# A nanobody against a putative polysaccharide biosynthesis enzyme

The target was a Spirochaetaceae protein, or possibly one domain of it, annotated as a putative enzyme of extracellular polysaccharide biosynthesis.

Target sequence: MIVHIVMWRLKPDLDDKQDALKHIIGALESLPGTVPQIRSFEVGAPNLSTSPAGFDVALYSRFDSLEDLDAYRVHPAHQKVAELIQSLVSERAVVDYQA

The site comprised a helical stretch from K22 to L31, the following loop including P32, G33 and T34, and another helical surface carrying A77, K80, V81 and L84. All structures and binding effects described here were calculated, not measured.

Starting nanobody, numbered sequentially along the chain: QVQLVESGGGLVQAGGSLRLSCAVSGRISDVNPMGWFRQAPGKEREFVATINAFLGIELYADSVKGRFTISRDTAKNMVFLQMNSLKIEDTALYYCAVSDRYSLRGAGLTERYDYWGQGTQVTVSS

This is the structural model for those sequences.
């Protein structure tokens, strides 16, 4: 089981950060059911006042194998989502681990 | 607040064509699935087609594949259903719907859609 965790920070100079956030979340959430290799997929944004916010969007995802993670990364739907996210974010952090 | 208004229904002979339109008011994006459902008298509402315009993915019920085409104009906030080679069994009230769930899993289920229009009648005669 492969766990793939990603966090993103929005560009500081976006015209409408709330619209950008909604678009990123919607695009990410469209991937389950379209990309068959996704075992589990959870998208979140800060909605609590527990800590100073560092990132604007978090993804927690699971794959059966490294082959499935690679198939996900090259899937046309994922590439379209990645392109959108790249246009809207200034920072990306990733942790991959085997569980 | 999202509101949906269908148009383009009517009476048509079997083998004919119709184009349905759905005007959407309110804030939705190209990642929101939008679809068409239909209900014949005495039957449950059934799936016809859905589209995710951001991904460019269209899903169709088997009964309409090859005859119906769903499309979306995101700039005008509209969705369309082109219906060709119409059959008597296509007679129904046709509804436009929008989902706040972005996954296409279960996109053929009526409970996955959050906003519905009032419907437009399509009647196919022999």
């Amino acid at each position: 089981m492969i766990v793939h965790i990603v966090m993103w920070r929005l560009k500081p100079d976006l015209d409408d950060k709330q619209d950008a956030l909604k678009h990123i979340i919607g695009a990410l959430e469209s991937l389950p059911g379209t990309v068959p290799q996704i075992r589990s997929f959870e998208v979140g944004a800060p909605n609590l006042s527990t800590s100073p916010a560092g990132f604007d969007v978090a993804l927690y995802s699971r794959f059966d194998s490294l082959e499935d993670l690679d198939a996900y990364r090259v899937h046309p739907a994922h590439q379209k989502v990645a392109e959108l996210i790249q246009s809207l974010v200034s920072e990306r952090a990733v942790v991959d681990y085997q569980a | 607040q999202v509101q949906l208004v269908e148009s383009g229904g009517g009476l048509v002979q079997a083998g004919g064509s119709l184009r349905l339109s759905c005007a959407v008011s309110g804030r939705i994006s190209d990642v929101n699935p939008m679809g068409w459902f239909r209900q014949a008298p005495g039957k449950e509402r059934e799936f016809v087609a859905t589209i995710n315009a951001f991904l460019g993915i269209e899903l169709y019920a088997d009964s309409v594949k090859g005859r119906f085409t769903i499309s979306r104009d995101t700039a005008k906030n509209m969705v369309f259903l082109q219906m060709n080679s119409l059959k008597i069994e296509d007679t129904a009230l046709y509804y436009c719907a929008v989902s706040d769930r972005y996954s296409l899993r279960g996109a053929g289920l009526t409970e996955r859609y959050d906003y519905w229009g009032q419907g437009t009648q399509v009647t196919v005669s022999s």

In the nanobody's CDR1, R27 formed salt bridges with target D16 and D19, while D30 and V31 met the first helix. From CDR2, F54 and L55 spanned the helices and I57 reached the loop. CDR3 contributed Y102, S103 and R105. Each round tested substitutions in the working design, the best nanobody up to that point.

## Polar contacts in CDR3 and CDR1

Round 1 tried S103H, which was predicted to be harmless but no improvement. The serine had hydrogen-bonded to the backbones of target E29 and P32. With histidine the nanobody sat differently, bonding to the backbone of target F41 and resting against E42. This alternative offered no advantage, so serine stayed.

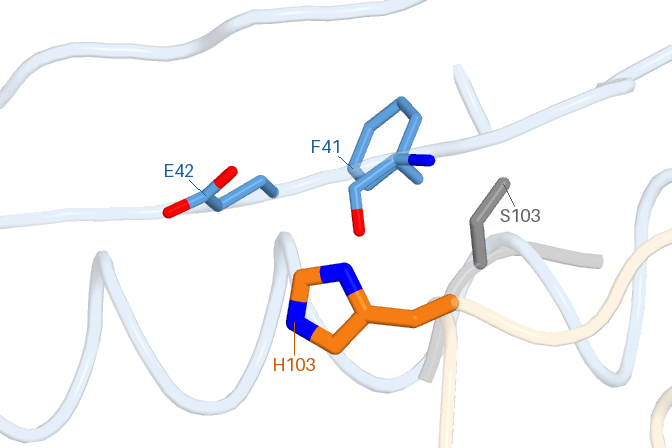
S103H near target F41 and E42, with the old binder laid onto the new pose; the old side chain is gray, the new one orange and target residues blue. Here and below, any dashes link polar atoms that lie close in one sampled model; the text follows the consensus of the predictions, so the two can differ.

D30I, in round 2, was predicted to be very harmful. The aspartate had hydrogen-bonded to target H23, which an isoleucine side chain cannot do. The variant could not be placed reliably on the target, leaving it unclear whether the missing bond or the added hydrophobic bulk was responsible.

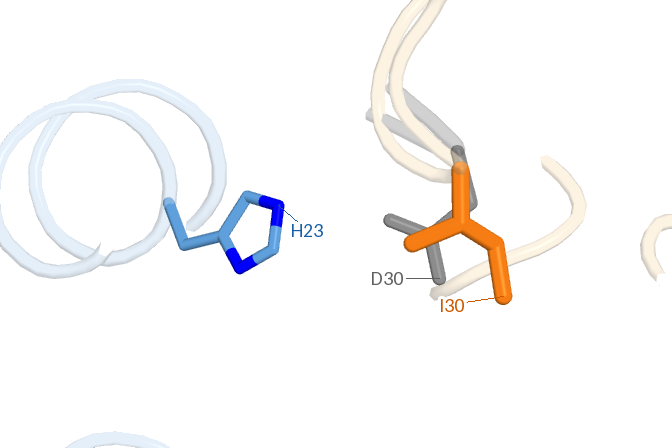
D30I beside target H23.

Round 3 introduced S103D, and the prediction was that it helped. The serine's bonds to target E29 and P32 gave way to a hydrogen bond with the backbone of G33. A short carboxylate can accept a bond from an exposed backbone amide, which may have suited this loop. D103 entered the working design.

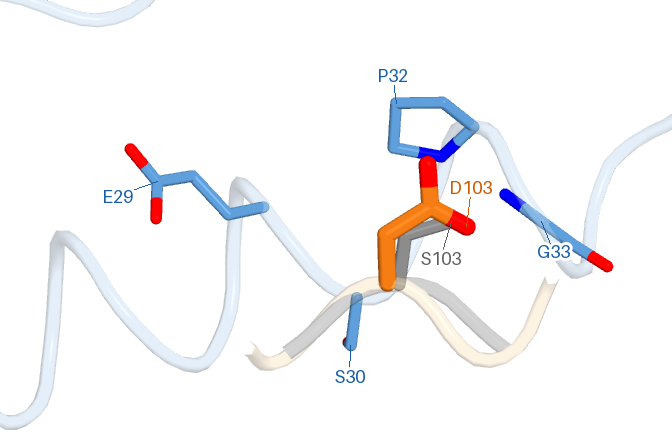
S103D with target E29, S30, P32 and G33.

In round 4, D103P was predicted to be harmful. The bond to target G33 disappeared, and the nanobody adopted another orientation in which proline only grazed target F41 and E42. Proline lacks a polar side chain and restricts the backbone, and either property could have unsettled CDR3.

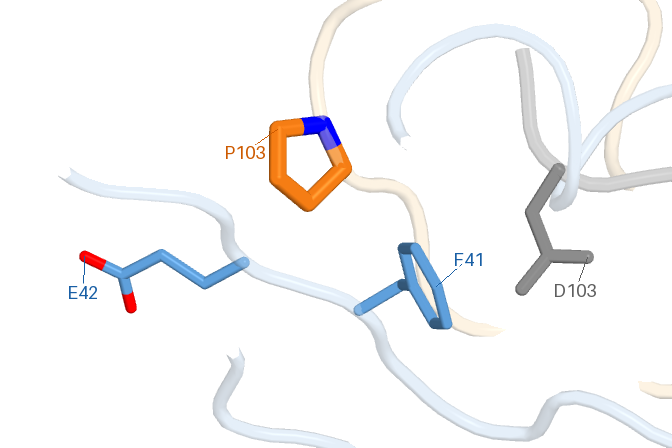
D103P near target F41 and E42, with the old binder laid onto the new pose.

## Side chains facing the helices

Round 5 combined F54R, Y102F and R105E, a set predicted to be severely harmful. F54 had lain against target A27, K80, V81 and L84, Y102 against G26, E29 and S30, and R105 against P32 and G33. The substitutions put a charge on a largely nonpolar patch, removed a hydroxyl and reversed another charge. No dependable complex emerged, and the blame could not be divided.

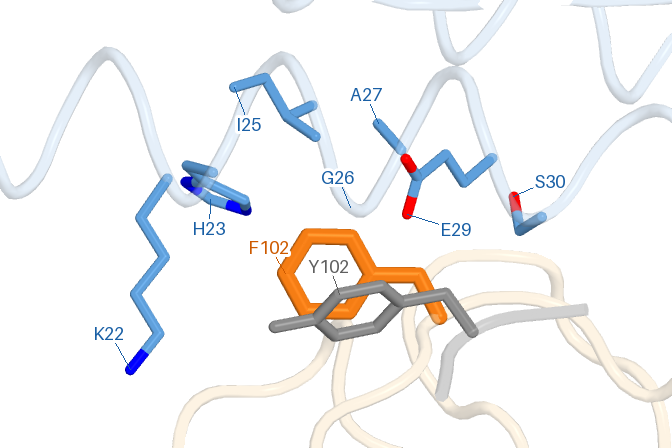
Y102F near target G26, E29 and S30, with the variant laid onto the earlier design's pose.

For V31F in round 6, the predicted effect was neutral. Phenylalanine covered the same target residues as valine: H23, G26 and A27. Nanobody D103 gained contact with target P32, but R27 lost its salt bridge to target D16 and D30 its bond to H23. Gains and losses may have cancelled, and valine remained.

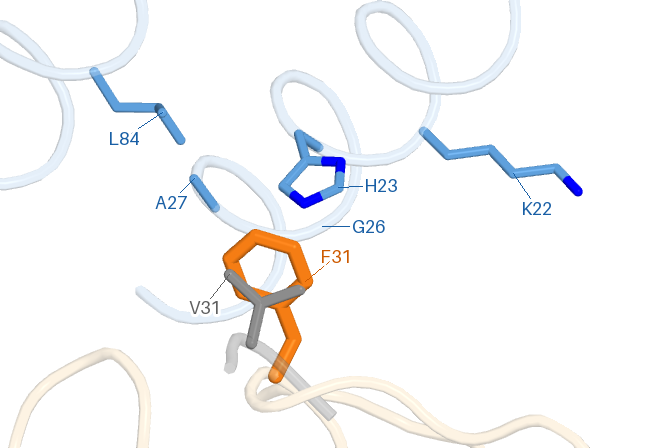
V31F against target H23, G26 and A27.

L55F followed in round 7 and was predicted to do great harm. Leucine had fitted against target T34 and A77, where the loop neighbors the second helix. Phenylalanine yielded no trustworthy placement, suggesting that a broad, rigid ring fitted this junction poorly.

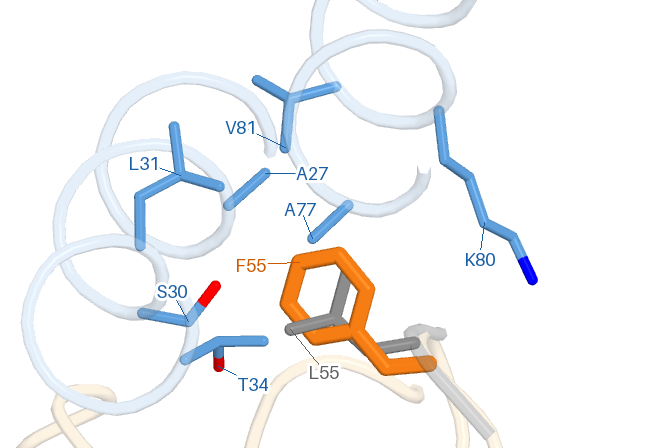
L55F among target S30, T34, A77 and V81.

Round 8 tested Y102W, also predicted to be highly harmful. Tyrosine had covered target G26, E29 and S30, where the glycine leaves room for a ring to approach the helix. Tryptophan is aromatic too, but larger and without the hydroxyl. Its complex was too uncertain to interpret, so ring character alone seemed insufficient.

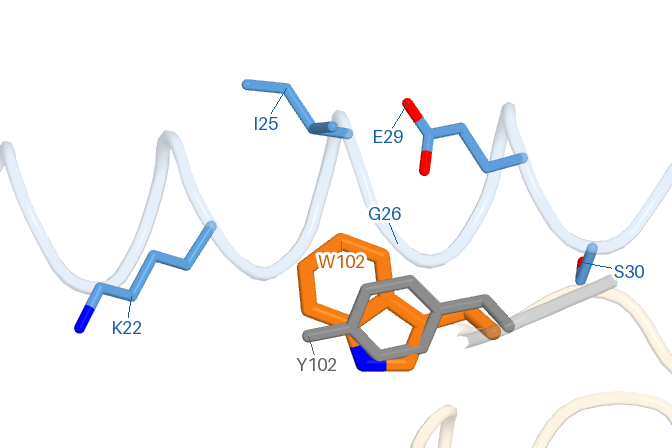
Y102W beside target G26, E29 and S30.

The substitution in round 9, N52R, was predicted to be strongly harmful. The asparagine in CDR2 had only brushed target S30, and with arginine no credible binding arrangement was found. Little direct contact was at stake, so a long, charged side chain may have crowded the interface or disturbed the nanobody's loops.

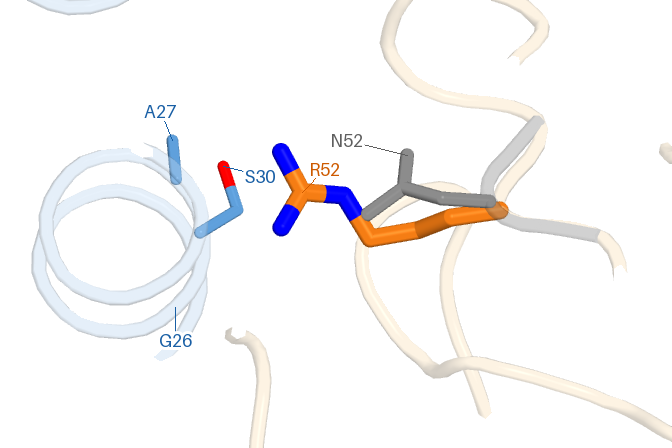
N52R near target G26, A27 and S30, with the variant laid onto the earlier design's pose.

Round 10 made Y102R, with a harmful predicted result. Arginine might have been expected to pair with target E29. Instead the nanobody took a different position, and the tyrosine's contacts with the helix were replaced by a faint one with target F41. A nearby opposite charge apparently could not make up for the tyrosine's fit.

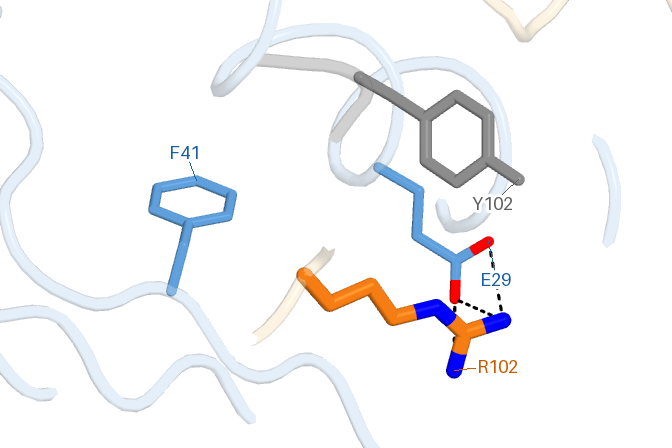
Y102R with target E29 and F41, with the old binder laid onto the new pose.

## The surface around target A27 and S30

Together, V31F, M34V and N52L were predicted to be helpful in round 11. F31 retained the contacts with target H23, G26 and A27. Nanobody position 34 had no consistent target contact before or after, and L52, like asparagine, only skimmed target S30. D103 gained contacts with target S30 and P32, while R27's salt bridges and D30's hydrogen bond were lost.

All three substitutions joined the working design. Since V31F alone had been neutral, the others probably contributed, perhaps by adjusting the loops, but their roles were not separated. The result also suggested that losing the H23 bond did not fully explain round 2.

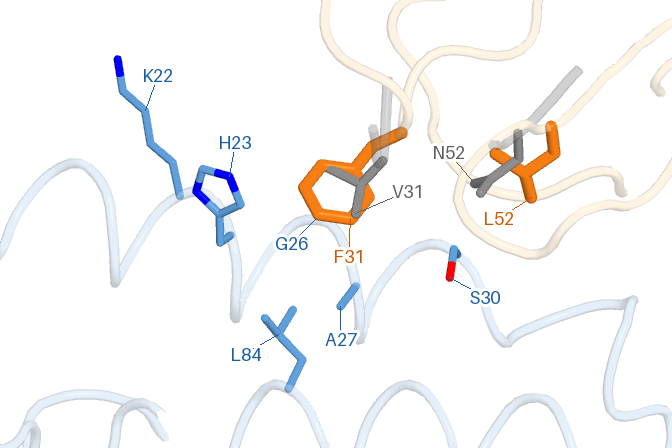
V31F and N52L with target H23, G26, A27 and S30.

Round 12 brought L52S, Y102I and R105S, predicted to be very harmful as a group. Each shrank a side chain: L52 near target S30, Y102 on the helix and R105 over P32 and G33. The nanobody no longer settled reliably on the site, possibly from lost coverage, though no single cause was isolated.

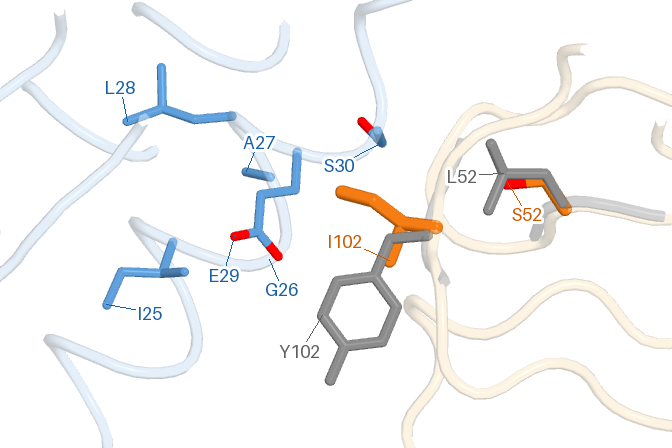
Y102I and L52S near target G26, E29 and S30, with the variant laid onto the earlier design's pose.

In round 13, F54L was predicted to cause major harm. Phenylalanine had bridged the helices, meeting target A27 on one and K80, V81 and L84 on the other. Leucine kept the nonpolar character but gave no convincing complex, implying that the ring's reach and flat face mattered.

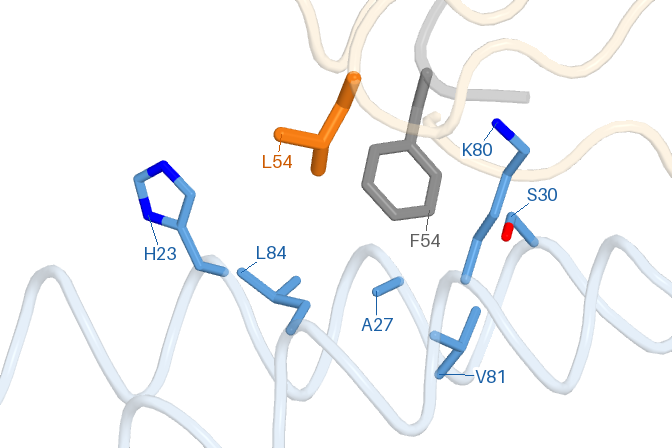
F54L among target A27, K80, V81 and L84.

F31H, D103T and R105Y made up round 14 and were predicted to be deeply harmful. The nanobody shifted. H31 kept target H23 but exchanged G26 and A27 for L84. T103 left target S30 and P32 to touch G26 and hydrogen-bond to E29, while Y105 abandoned P32 and G33 and scarcely reached E29.

In CDR2, F54 lost target A27 and V81 to L55, which ceded S30 to I57. These new contacts apparently did not compensate for displacing F54 and pulling CDR3 off the loop, although no one substitution could be blamed.

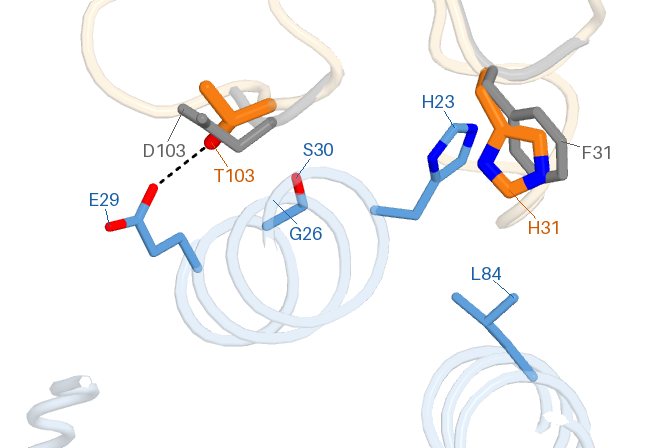
F31H and D103T with target H23, G26, E29, S30 and L84, with the old binder laid onto the new pose.

Round 15 tried L55Y, and the predicted harm was large. Leucine had nestled against target S30, T34 and A77, whereas tyrosine left the binding mode unresolved. As with phenylalanine, an aromatic ring seemed too bulky or wrongly shaped here, and a hydroxyl did not rescue it.

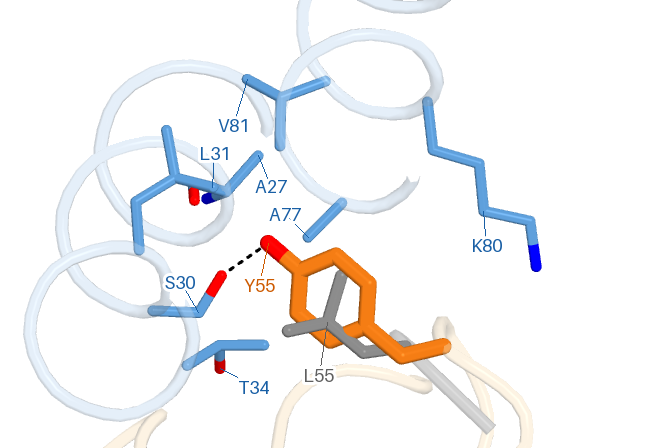
L55Y among target S30, T34, A77 and V81.

The round 16 combination of F31A, L52F and Y102D was predicted to be extremely harmful. It removed the rings covering target H23, G26, A27, E29 and S30, added bulk near S30 and introduced an acid where tyrosine had met E29. Any of these might explain the absence of a reliable complex.

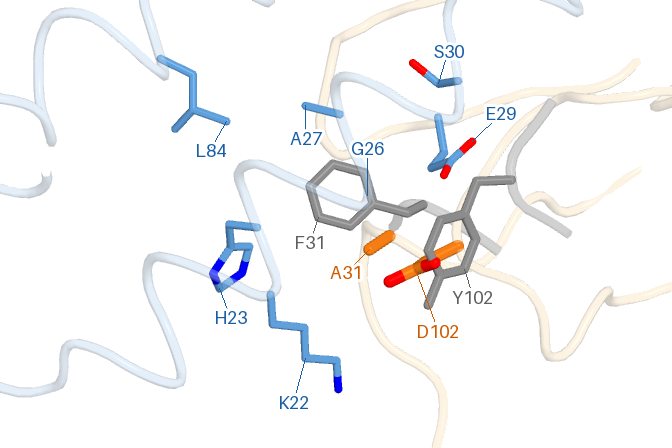
F31A and Y102D with target H23, G26, A27, E29 and S30.

## The target's loop from P32 to T34

R105A, in round 17, was predicted to be very harmful. Arginine had stretched over target P32 and G33, but alanine reached only G33. Nanobody L104 gained a backbone hydrogen bond with target T34, while I57 lost contact with that residue. The arginine's length probably mattered for covering the proline, though its charge may also have contributed.

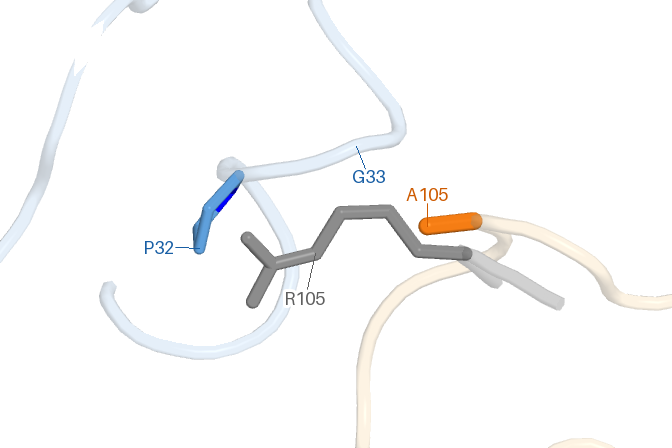
R105A beside target P32 and G33.

Round 18 tested I57V, which was predicted to be helpful. Isoleucine had pressed against target T34, whereas the shorter valine only grazed it, and nanobody R105 lost its contact with target G33. These reduced contacts did not explain the gain, although relief of crowding was possible. V57 was kept.

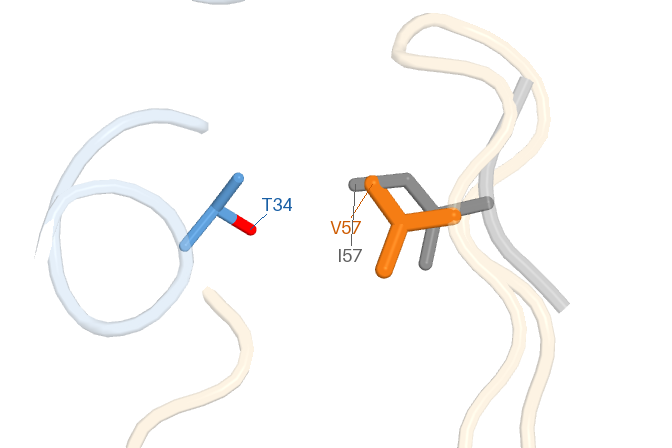
I57V beside target T34.

## What this target wants

The best design overall carried V31F, M34V, N52L, I57V and S103D. It was predicted to be a large improvement on the start, with moderate confidence in its modelled interface.

Final nanobody: QVQLVESGGGLVQAGGSLRLSCAVSGRISDFNPVGWFRQAPGKEREFVATILAFLGVELYADSVKGRFTISRDTAKNMVFLQMNSLKIEDTALYYCAVSDRYDLRGAGLTERYDYWGQGTQVTVSS

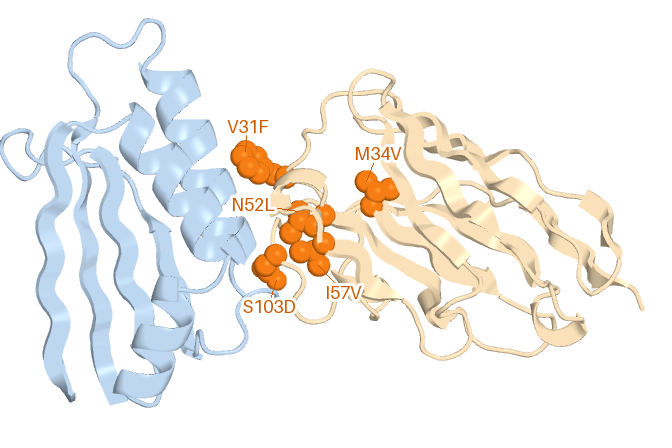
The final complex, with the target pale blue, the binder pale orange and side chains that differ from the start as orange spheres.

Along the helices, the predictions favored phenylalanine at nanobody position 54 against target A27, K80 and L84, leucine at 55 against S30, T34 and A77, and tyrosine at 102 over G26, E29 and S30. Position 31 accepted valine or phenylalanine against target H23, G26 and A27.

At the target's loop, they favored a short acid at nanobody position 103 and arginine at 105. Both ended up against target P32, with R105 also hydrogen-bonding to the backbone of I38. Valine was preferred to isoleucine at nanobody position 57, and V34 and L52 were supported only in combination with F31.

The predictions argued against isoleucine at nanobody position 30, arginine at 52, leucine at 54, aromatic rings at 55, tryptophan or arginine at 102, proline at 103 and alanine at 105. Overall, they favored closely fitted side chains on the helices and loop, while CDR1's salt bridges appeared dispensable.